Shaping a nanobody against a TonB family protein from Pandoraea

The target, a Pandoraea TonB family protein or possibly one domain of it: MKLDDDKLATVFCQTPKPIYPREWADAGERGVVKILLVVSASEGVVDAKVEKSSGFSRLDAVALASAKTVRCEVKGDASPVQRFAVSMPMTFDFQ

The starting nanobody: EVQLVESGGGLVQAGGSLRLSCVASGITLENKILAWYRQPPGNERDWVATIILETVFYADSVKGRFTVSRDNAKNTLYLQMNSLEPEDTATYYCWDNSSNIWGQGTLVTVSS

In silico complex, binder last:
């Protein structure tokens, strides 16, 4: 949005690496889940939803639950209550 | 210090039921990814079930017989085991994803 060009902010979120059962790996479940986060400086992660499924519901569930615990930093001139959308891919690859 | 303590194991006849408890201290279980595993005698630890928020995923071998629930007020994870079979004999462990902490286990023996 052009009206916000003077308010520069950087959002950085640390992606967790959740541990999950070997049995899911043995079943061949792998892929990438994209989680859409809504964050602000004052509230942290306000909302999280699956933006793109891995194709496996339980991988998606782990990714979503882990995303709700993510710590994000908002640096710059943004109001503490200003909300940002962040796309966070989480990879499940058992080799 | 995060600790998980399982209880409720014992000797039970085939077809019977048991309820295991996992009480947590040093961590709040609400909204955590939690699981039950079991280790049959002389075998590797096998996955039983995982609870994520209000959804539970079960291993095929226990579906329809086992139920996981969480009591946030008591900070306790439960495993209700019905229609027990001798193959269910194992030491049962609870596990917390965020801390990667295991309990000490509780032994369940199912006799024929």
């Amino acid at each position: 949005m052009k009206l916000d060009d003077d308010k520069l902010a950087t959002v950085f979120c640390q992606t967790p690496k959740p541990i999950y059962p070997r049995e899911w790996a043995d079943a061949g479940e792998r892929g990438v889940v994209k989680i859409l986060l809504v964050v602000s400086a004052s509230e942290g992660v306000v909302d999280a939803k699956v933006e793109k499924s891995s194709g496996f519901s339980r991988l998606d569930a782990v990714a979503l639950a882990s995303a709700k615990t993510v710590r994000c930093e908002v640096k710059g001139d943004a109001s503490p209550v200003q909300r940002f959308a962040v796309s966070m891919p989480m990879t499940f690859d058992f080799q | 210090e995060v600790q998980l303590v399982e209880s409720g194991g014992g000797l039970v006849q085939a077809g019977g039921s048991l309820r295991l408890s996992c009480v947590a201290s040093g961590i709040t279980l609400e909204n955590k990814i939690l699981a039950w595993y079991r280790q049959p005698p002389g075998n590797e630890r096998d996955w039983v079930a995982t609870i994520i928020l209000e959804t539970v995923f079960y291993a095929d071998s226990v579906k329809g017989r086992f139920t996981v629930s969480r009591d946030n007020a008591k900070n306790t994870l439960y495993l209700q085991m019905n229609s027990l079979e001798p193959e269910d004999t194992a030491t049962y462990y609870c596990w917390d994803n965020s801390s990667n902490i295991w309990g000490q286990g509780t032994l369940v023996t199912v006799s024929s």

The site combines a loop, including the target's I19 and P21, with helical surface from R22 to W24 and from R58 to A65. At the start, the binder's CDR3 lies against I19, CDR1 and CDR2 cover the R58 to A65 stretch, and framework W47 rests on P21, E23 and W24. Numbering is sequential along each chain, not by an antibody scheme. Every structure and binding verdict here comes from computation, not experiment.

What happens when the binder takes T50L and F57Y together, both in CDR2?

Result: The design is predicted to bind worse, and the starting sequence stays. T50 grazed the target's P21 and W24, while F57 lay against R58 and A61. The variant cannot be placed reliably, and this pair alone cannot tell us which edit is responsible.

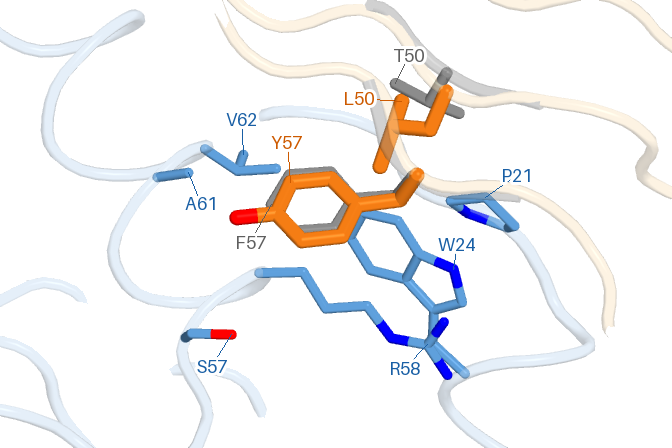
T50L and F57Y laid onto the earlier pose near the target's P21, W24, R58 and A61, with old side chains gray, new ones orange and target residues blue. Each close-up shows one of several predicted models, with close polar atoms joined by dashes; the text goes by what most predictions agree on, which may be fewer bonds.

What if F57Y is paired instead with I33M in CDR1?

Result: Predicted affinity is higher, and both edits are kept. M33 covers the target's V62 and A65 as isoleucine did, while Y57 keeps R58 and trades A61 for W24. The pose shifts, loosening CDR3's hold on I19. Neither edit can take sole credit, but tyrosine is evidently acceptable, which casts suspicion on T50L in the previous design.

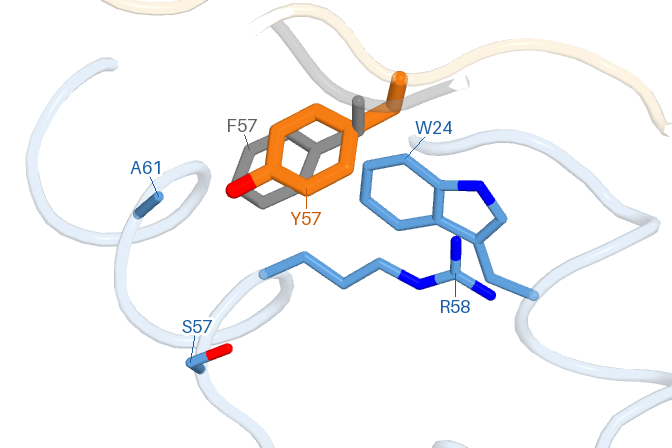
F57Y with the target's W24, R58 and A61.

How do M33L in CDR1, L53P in CDR2 and N100D in CDR3 fare together?

Result: The calculation favors them, and all three go forward. L33 reaches the target's I19 and V62, P53 brushes A65, and D100 forms a salt bridge with K17 where asparagine only skimmed I19. The pose moves again, bringing the binder's K32 against T69 and I52 from V62 to A65. Charge pairing and nonpolar fit may both help, but their shares cannot be separated.

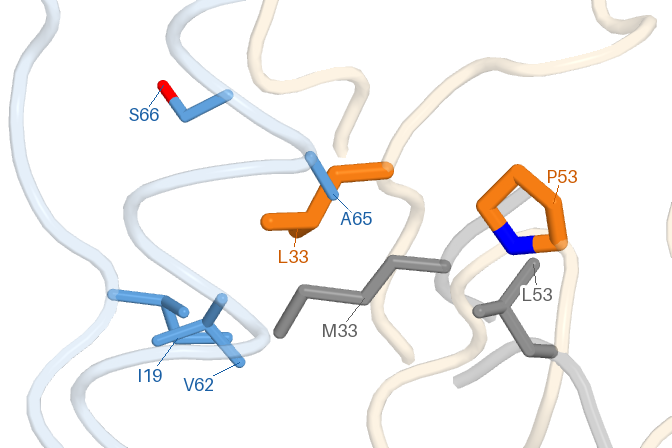
M33L and L53P with the target's I19, V62, A65 and S66.

What does Y58V do in CDR2?

Result: It is a predicted loss, and tyrosine stays. The binder's Y58 only grazed the target's E23, and valine makes no lasting contact. Neighboring Y57 also loses the target's V62, so the larger residue may help by positioning its neighbor.

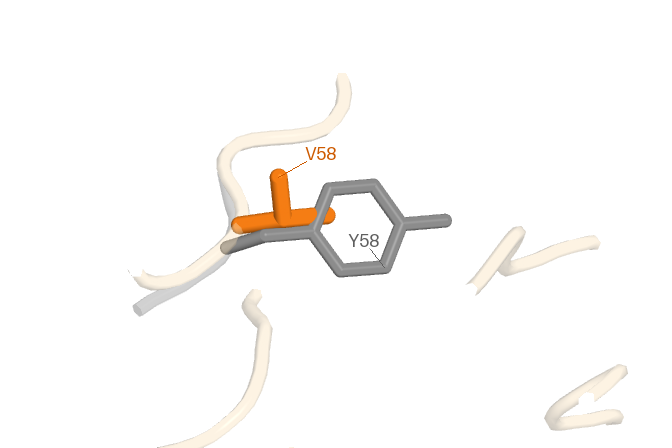
Y58V, with no target residue close enough to be drawn.

How does the interface respond to I52M, also in CDR2?

Result: The design is predicted to bind far worse than the best design so far. I52 sat against the target's A61 and A65, and with methionine no dependable pose emerges. Those alanines offer a shallow nonpolar surface, which probably suits a compact, branched side chain more than a long, flexible one.

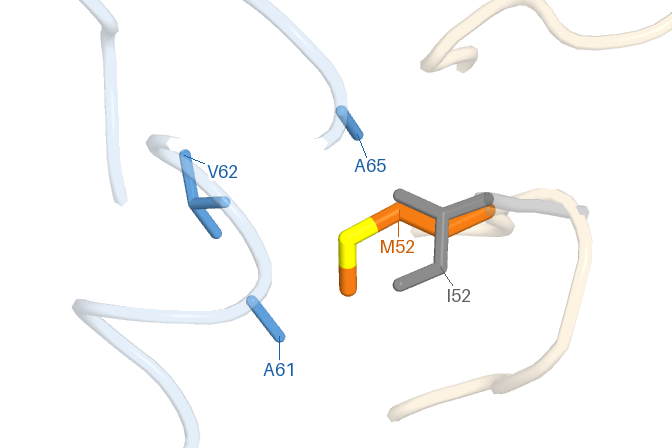
I52M with the target's A61, V62 and A65.

And if CDR2 takes both T50S and Y57R?

Result: This pair is strongly disfavored by the calculation. T50 touched the target's I19, and Y57 spanned W24, R58 and V62; the variant's placement is uncertain. Serine gives up a methyl group, while arginine replaces a ring with positive charge near the target's R58. Either could be costly.

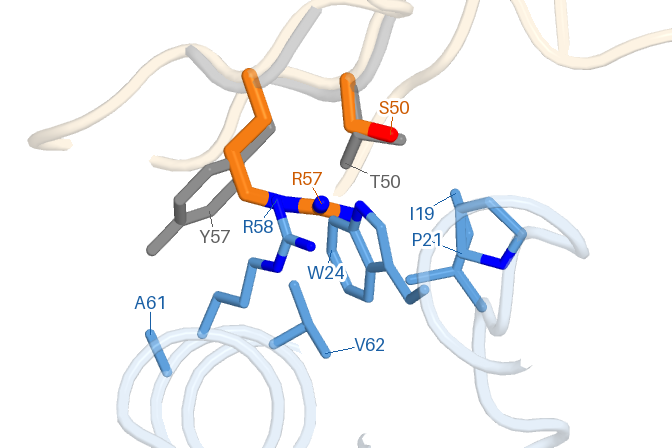
T50S and Y57R laid onto the earlier pose near the target's I19, W24, R58 and V62.

What comes of D100W in CDR3?

Result: It is predicted to be tolerated, with no clear change, so aspartate remains. The salt bridge to the target's K17 gives way to tryptophan lying against that same lysine. Lysine has both a charged tip and a hydrocarbon stem, so one kind of contact may compensate for the other.

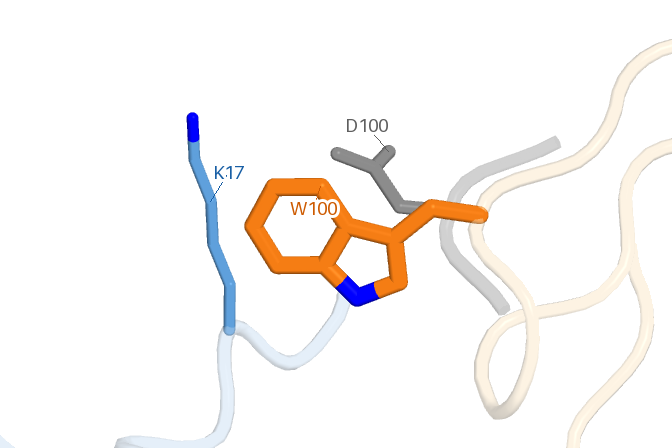
D100W with the target's K17.

What about Y57P in CDR2?

Result: Predicted affinity is much lower, and the model finds no convincing arrangement. Proline cannot reach across the target's W24, R58 and V62 as tyrosine did. It also constrains the backbone and removes an amide hydrogen, which may disturb the binder's own structure.

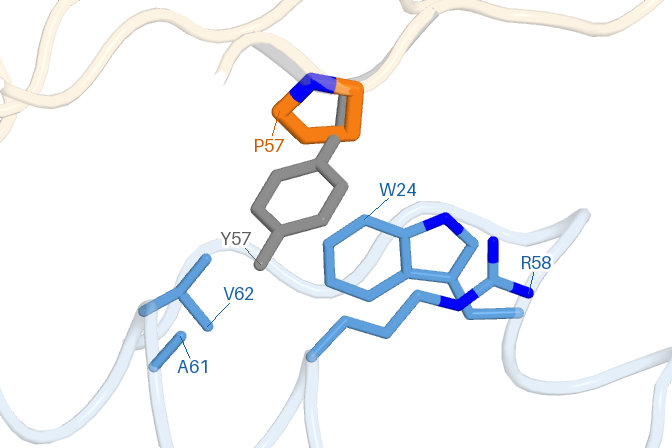
Y57P laid onto the earlier pose near the target's W24, R58, A61 and V62.

Where does A35S, at the end of CDR1, leave us?

Result: With a large predicted loss. A35 only just reached the target's I19, yet the serine variant has no trustworthy pose. That faint contact hardly explains the drop; perhaps a hydroxyl is unwelcome in a confined, nonpolar spot.

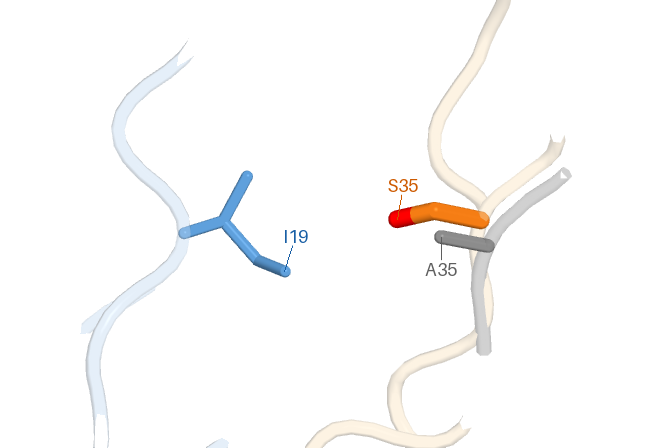
A35S with the target's I19.

What follows from V56T in CDR2?

Result: The edit is predicted to be advantageous and joins the best design so far. Neither valine nor the similarly shaped, more polar threonine holds a contact with the target. The binder's W47 takes over from D60 against the target's E23, but that swap also came with D100W and brought no gain. The contacts do not explain this improvement.

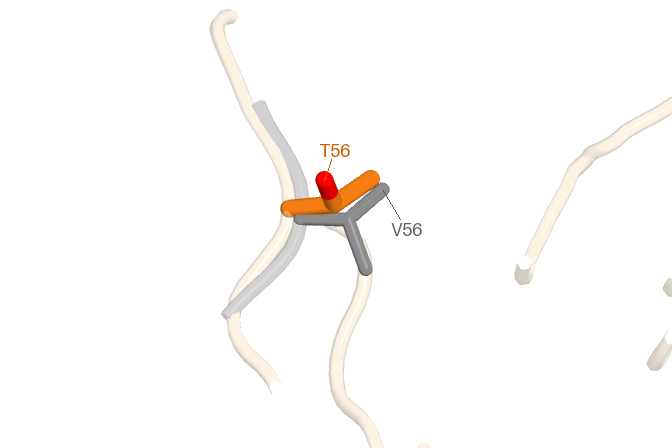
V56T, with no target residue near enough to be shown.

Suppose A35G in CDR1 is combined with Y57F and A59G in CDR2?

Result: The design is predicted to bind much worse. G35 loses the light touch on the target's I19, while G59 still skims E23. F57 keeps tyrosine's partners and adds A61, so lost contact at that position is not the explanation. The glycines may loosen the binder's structure, though no edit is isolated here.

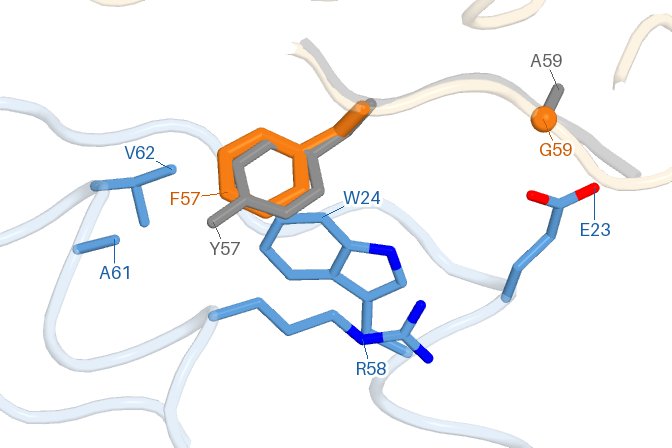
Y57F and A59G with the target's E23, W24, R58, A61 and V62.

What does the bulkier A35I do in CDR1?

Result: It is predicted to be severely damaging. Isoleucine presses more fully against the target's I19, and the binder's L33 and S98 gain S66 and T69 respectively, so added contact is no guarantee. With serine and glycine also appearing in much poorer designs, position 35 seems to need alanine's particular size and nonpolar character.

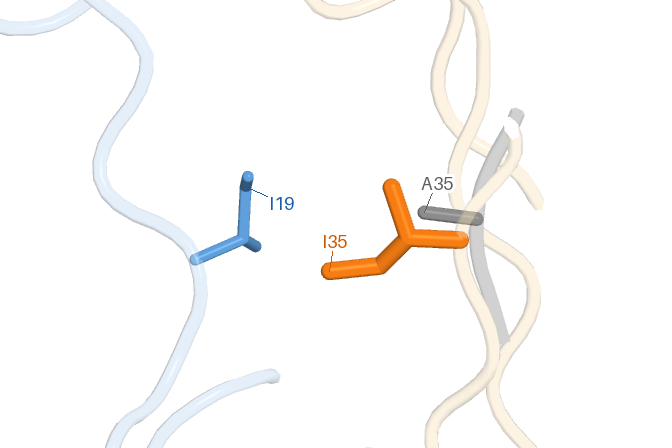
A35I with the target's I19.

What if L33I in CDR1 and P53L in CDR2 restore the starting residues?

Result: Predicted affinity falls sharply, and the placement becomes unreliable. L33 had covered the target's I19, V62 and A65, whereas P53 had no lasting contact. Residues that served the original pose may not fit the shifted one, but we cannot say which reversal matters more.

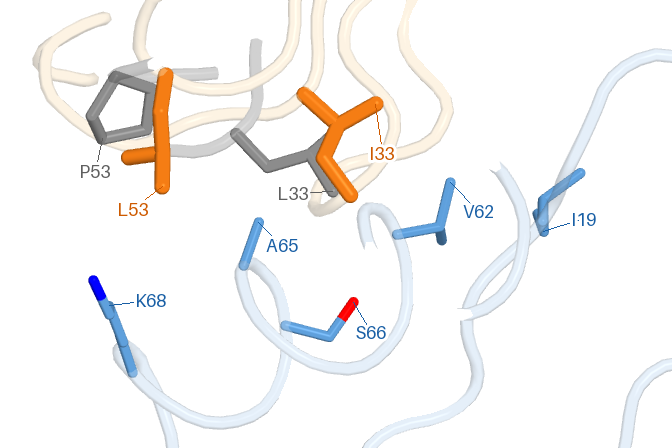
L33I and P53L with the target's I19, V62, A65, S66 and K68.

How is S98T in CDR3 judged?

Result: The calculation disfavors it, so serine stays. S98 lightly touched the target's T69, while threonine both rests against it and forms a hydrogen bond. These contacts look helpful and leave the loss unexplained.

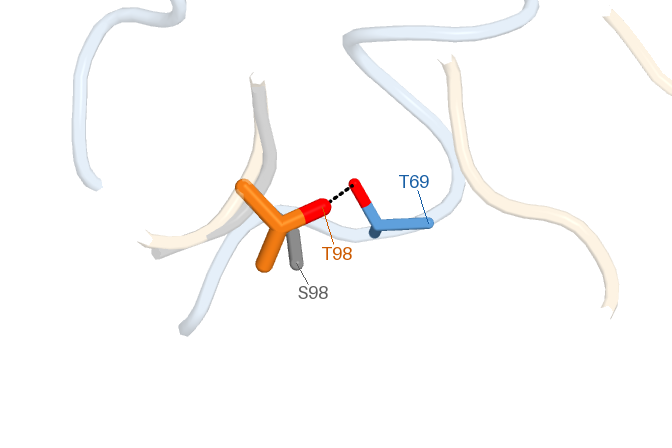
S98T with the target's T69.

What happens with a negative charge in CDR2, through Y57D?

Result: The predicted loss is large, with no well-defined complex. Aspartate might seem a natural partner for the target's R58, but it is short and strongly hydrated. It probably cannot replace the ring that covered W24 and V62 as well.

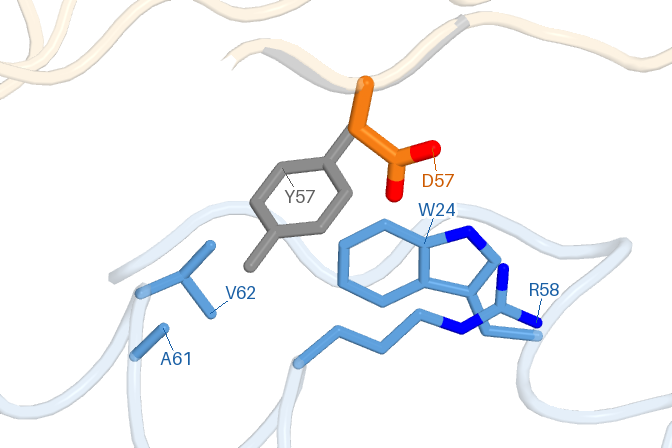
Y57D laid onto the earlier pose near the target's W24, R58, A61 and V62.

And with a positive charge there, through Y57K?

Result: This design is predicted to bind far worse, again without a reliable pose. Lysine offers no flat face for the target's W24 and V62, and may be repelled by R58. Taken together, the edits at 57 suggest that an aromatic ring matters more than either charge.

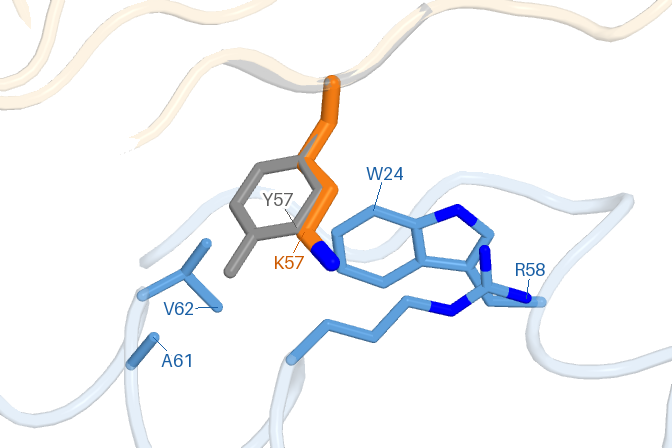
Y57K laid onto the earlier pose near the target's W24, R58, A61 and V62.

What is the effect of L33P in CDR1?

Result: It is a predicted gain and is carried forward. Proline keeps the target's I19 and A65 but gives up V62. The binder's W95 and N97 close onto I19 and D60 meets E23, while W47 leaves both of those residues and E54 loses a salt bridge to K68. A compact, rigid residue may let CDR3 settle closer to the target's loop.

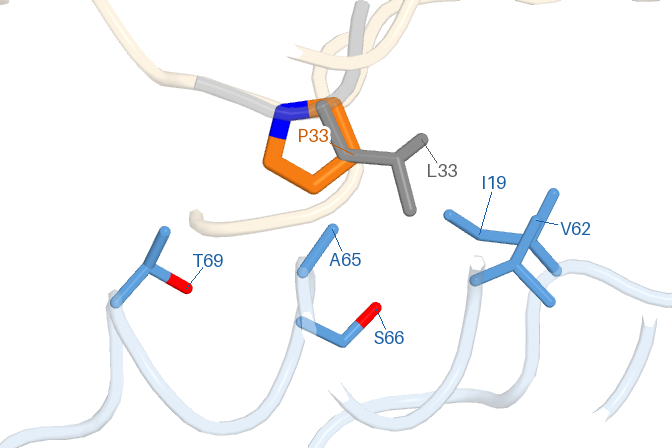
L33P with the target's I19, V62, A65, S66 and T69.

How does I52Q fare in CDR2?

Result: Predicted affinity is lower. Glutamine hydrogen-bonds to the backbone of the target's A61 and touches V62 and A65. However, the binder's P33 slips from I19 to T69, K32 loses T69, and D60 leaves E23. As with methionine, a longer, more flexible side chain seems to fit this helix face less well than isoleucine.

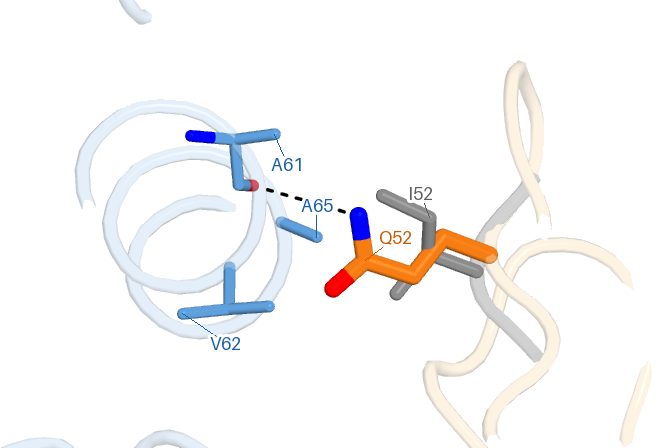
I52Q with the target's A61, V62 and A65.

What does W95Y do in CDR3?

Result: Predicted binding is about the same, and tryptophan is retained. Tyrosine lies against the target's I19 just as tryptophan did. The binder's P33 loses I19, while E54 regains its salt bridge with K68. Either ring appears able to cover this nonpolar side chain.

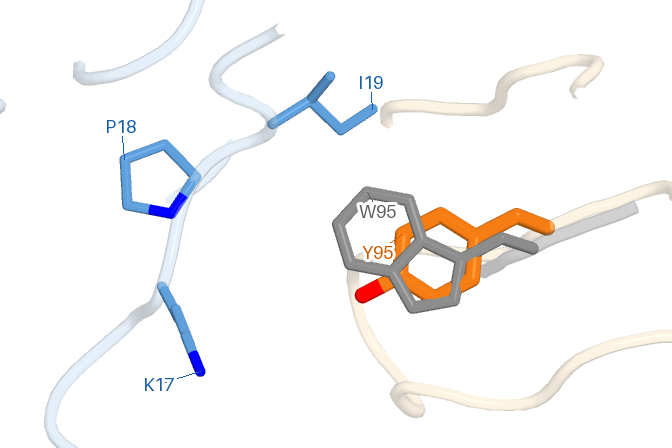
W95Y with the target's K17, P18 and I19.

The best design overall carries I33P, L53P, V56T, F57Y and N100D. It is predicted to bind far better than the start, with a confidently modelled interface.

Its sequence: EVQLVESGGGLVQAGGSLRLSCVASGITLENKPLAWYRQPPGNERDWVATIIPETTYYADSVKGRFTVSRDNAKNTLYLQMNSLEPEDTATYYCWDNSSDIWGQGTLVTVSS

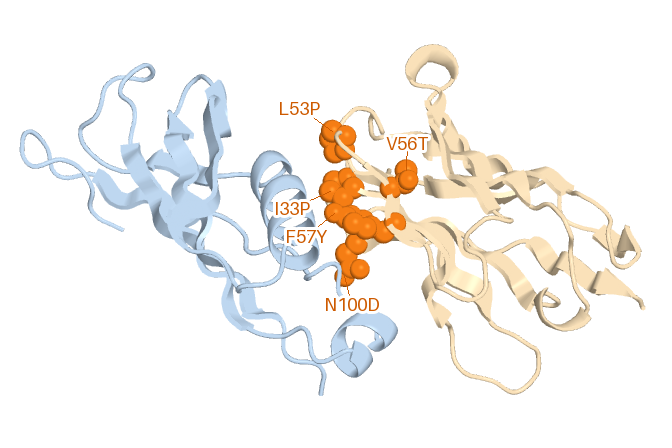
The whole final complex, with the target pale blue, the binder pale orange and side chains that differ from the start as orange spheres.

So what does this target want from a binder? The predictions favor close nonpolar cover of its I19 and neighboring helices. The binder's Y57 supplies an aromatic ring across W24, R58 and V62, with W47 against P21 and W24. Compact, branched I52 fits A61 and A65, small P33 bridges I19 and A65, and tryptophan or tyrosine at 95 covers I19.

Around that core, the binder's N97 hydrogen-bonds to the target's S66 and the backbone of K17, K32 and S98 meet T69, and D60 makes a backbone hydrogen bond with E23 despite their like charges. Position 100 can engage K17 with either aspartate or tryptophan. The predictions also favor A35, T56 and Y58 in the binder, although they touch the target little or not at all.

They argue against charge or proline at 57, longer flexible side chains at 52, added bulk or polarity at 35, and threonine at 98. An extra contact or hydrogen bond is not enough by itself, since several designs gain one and are still predicted to bind worse.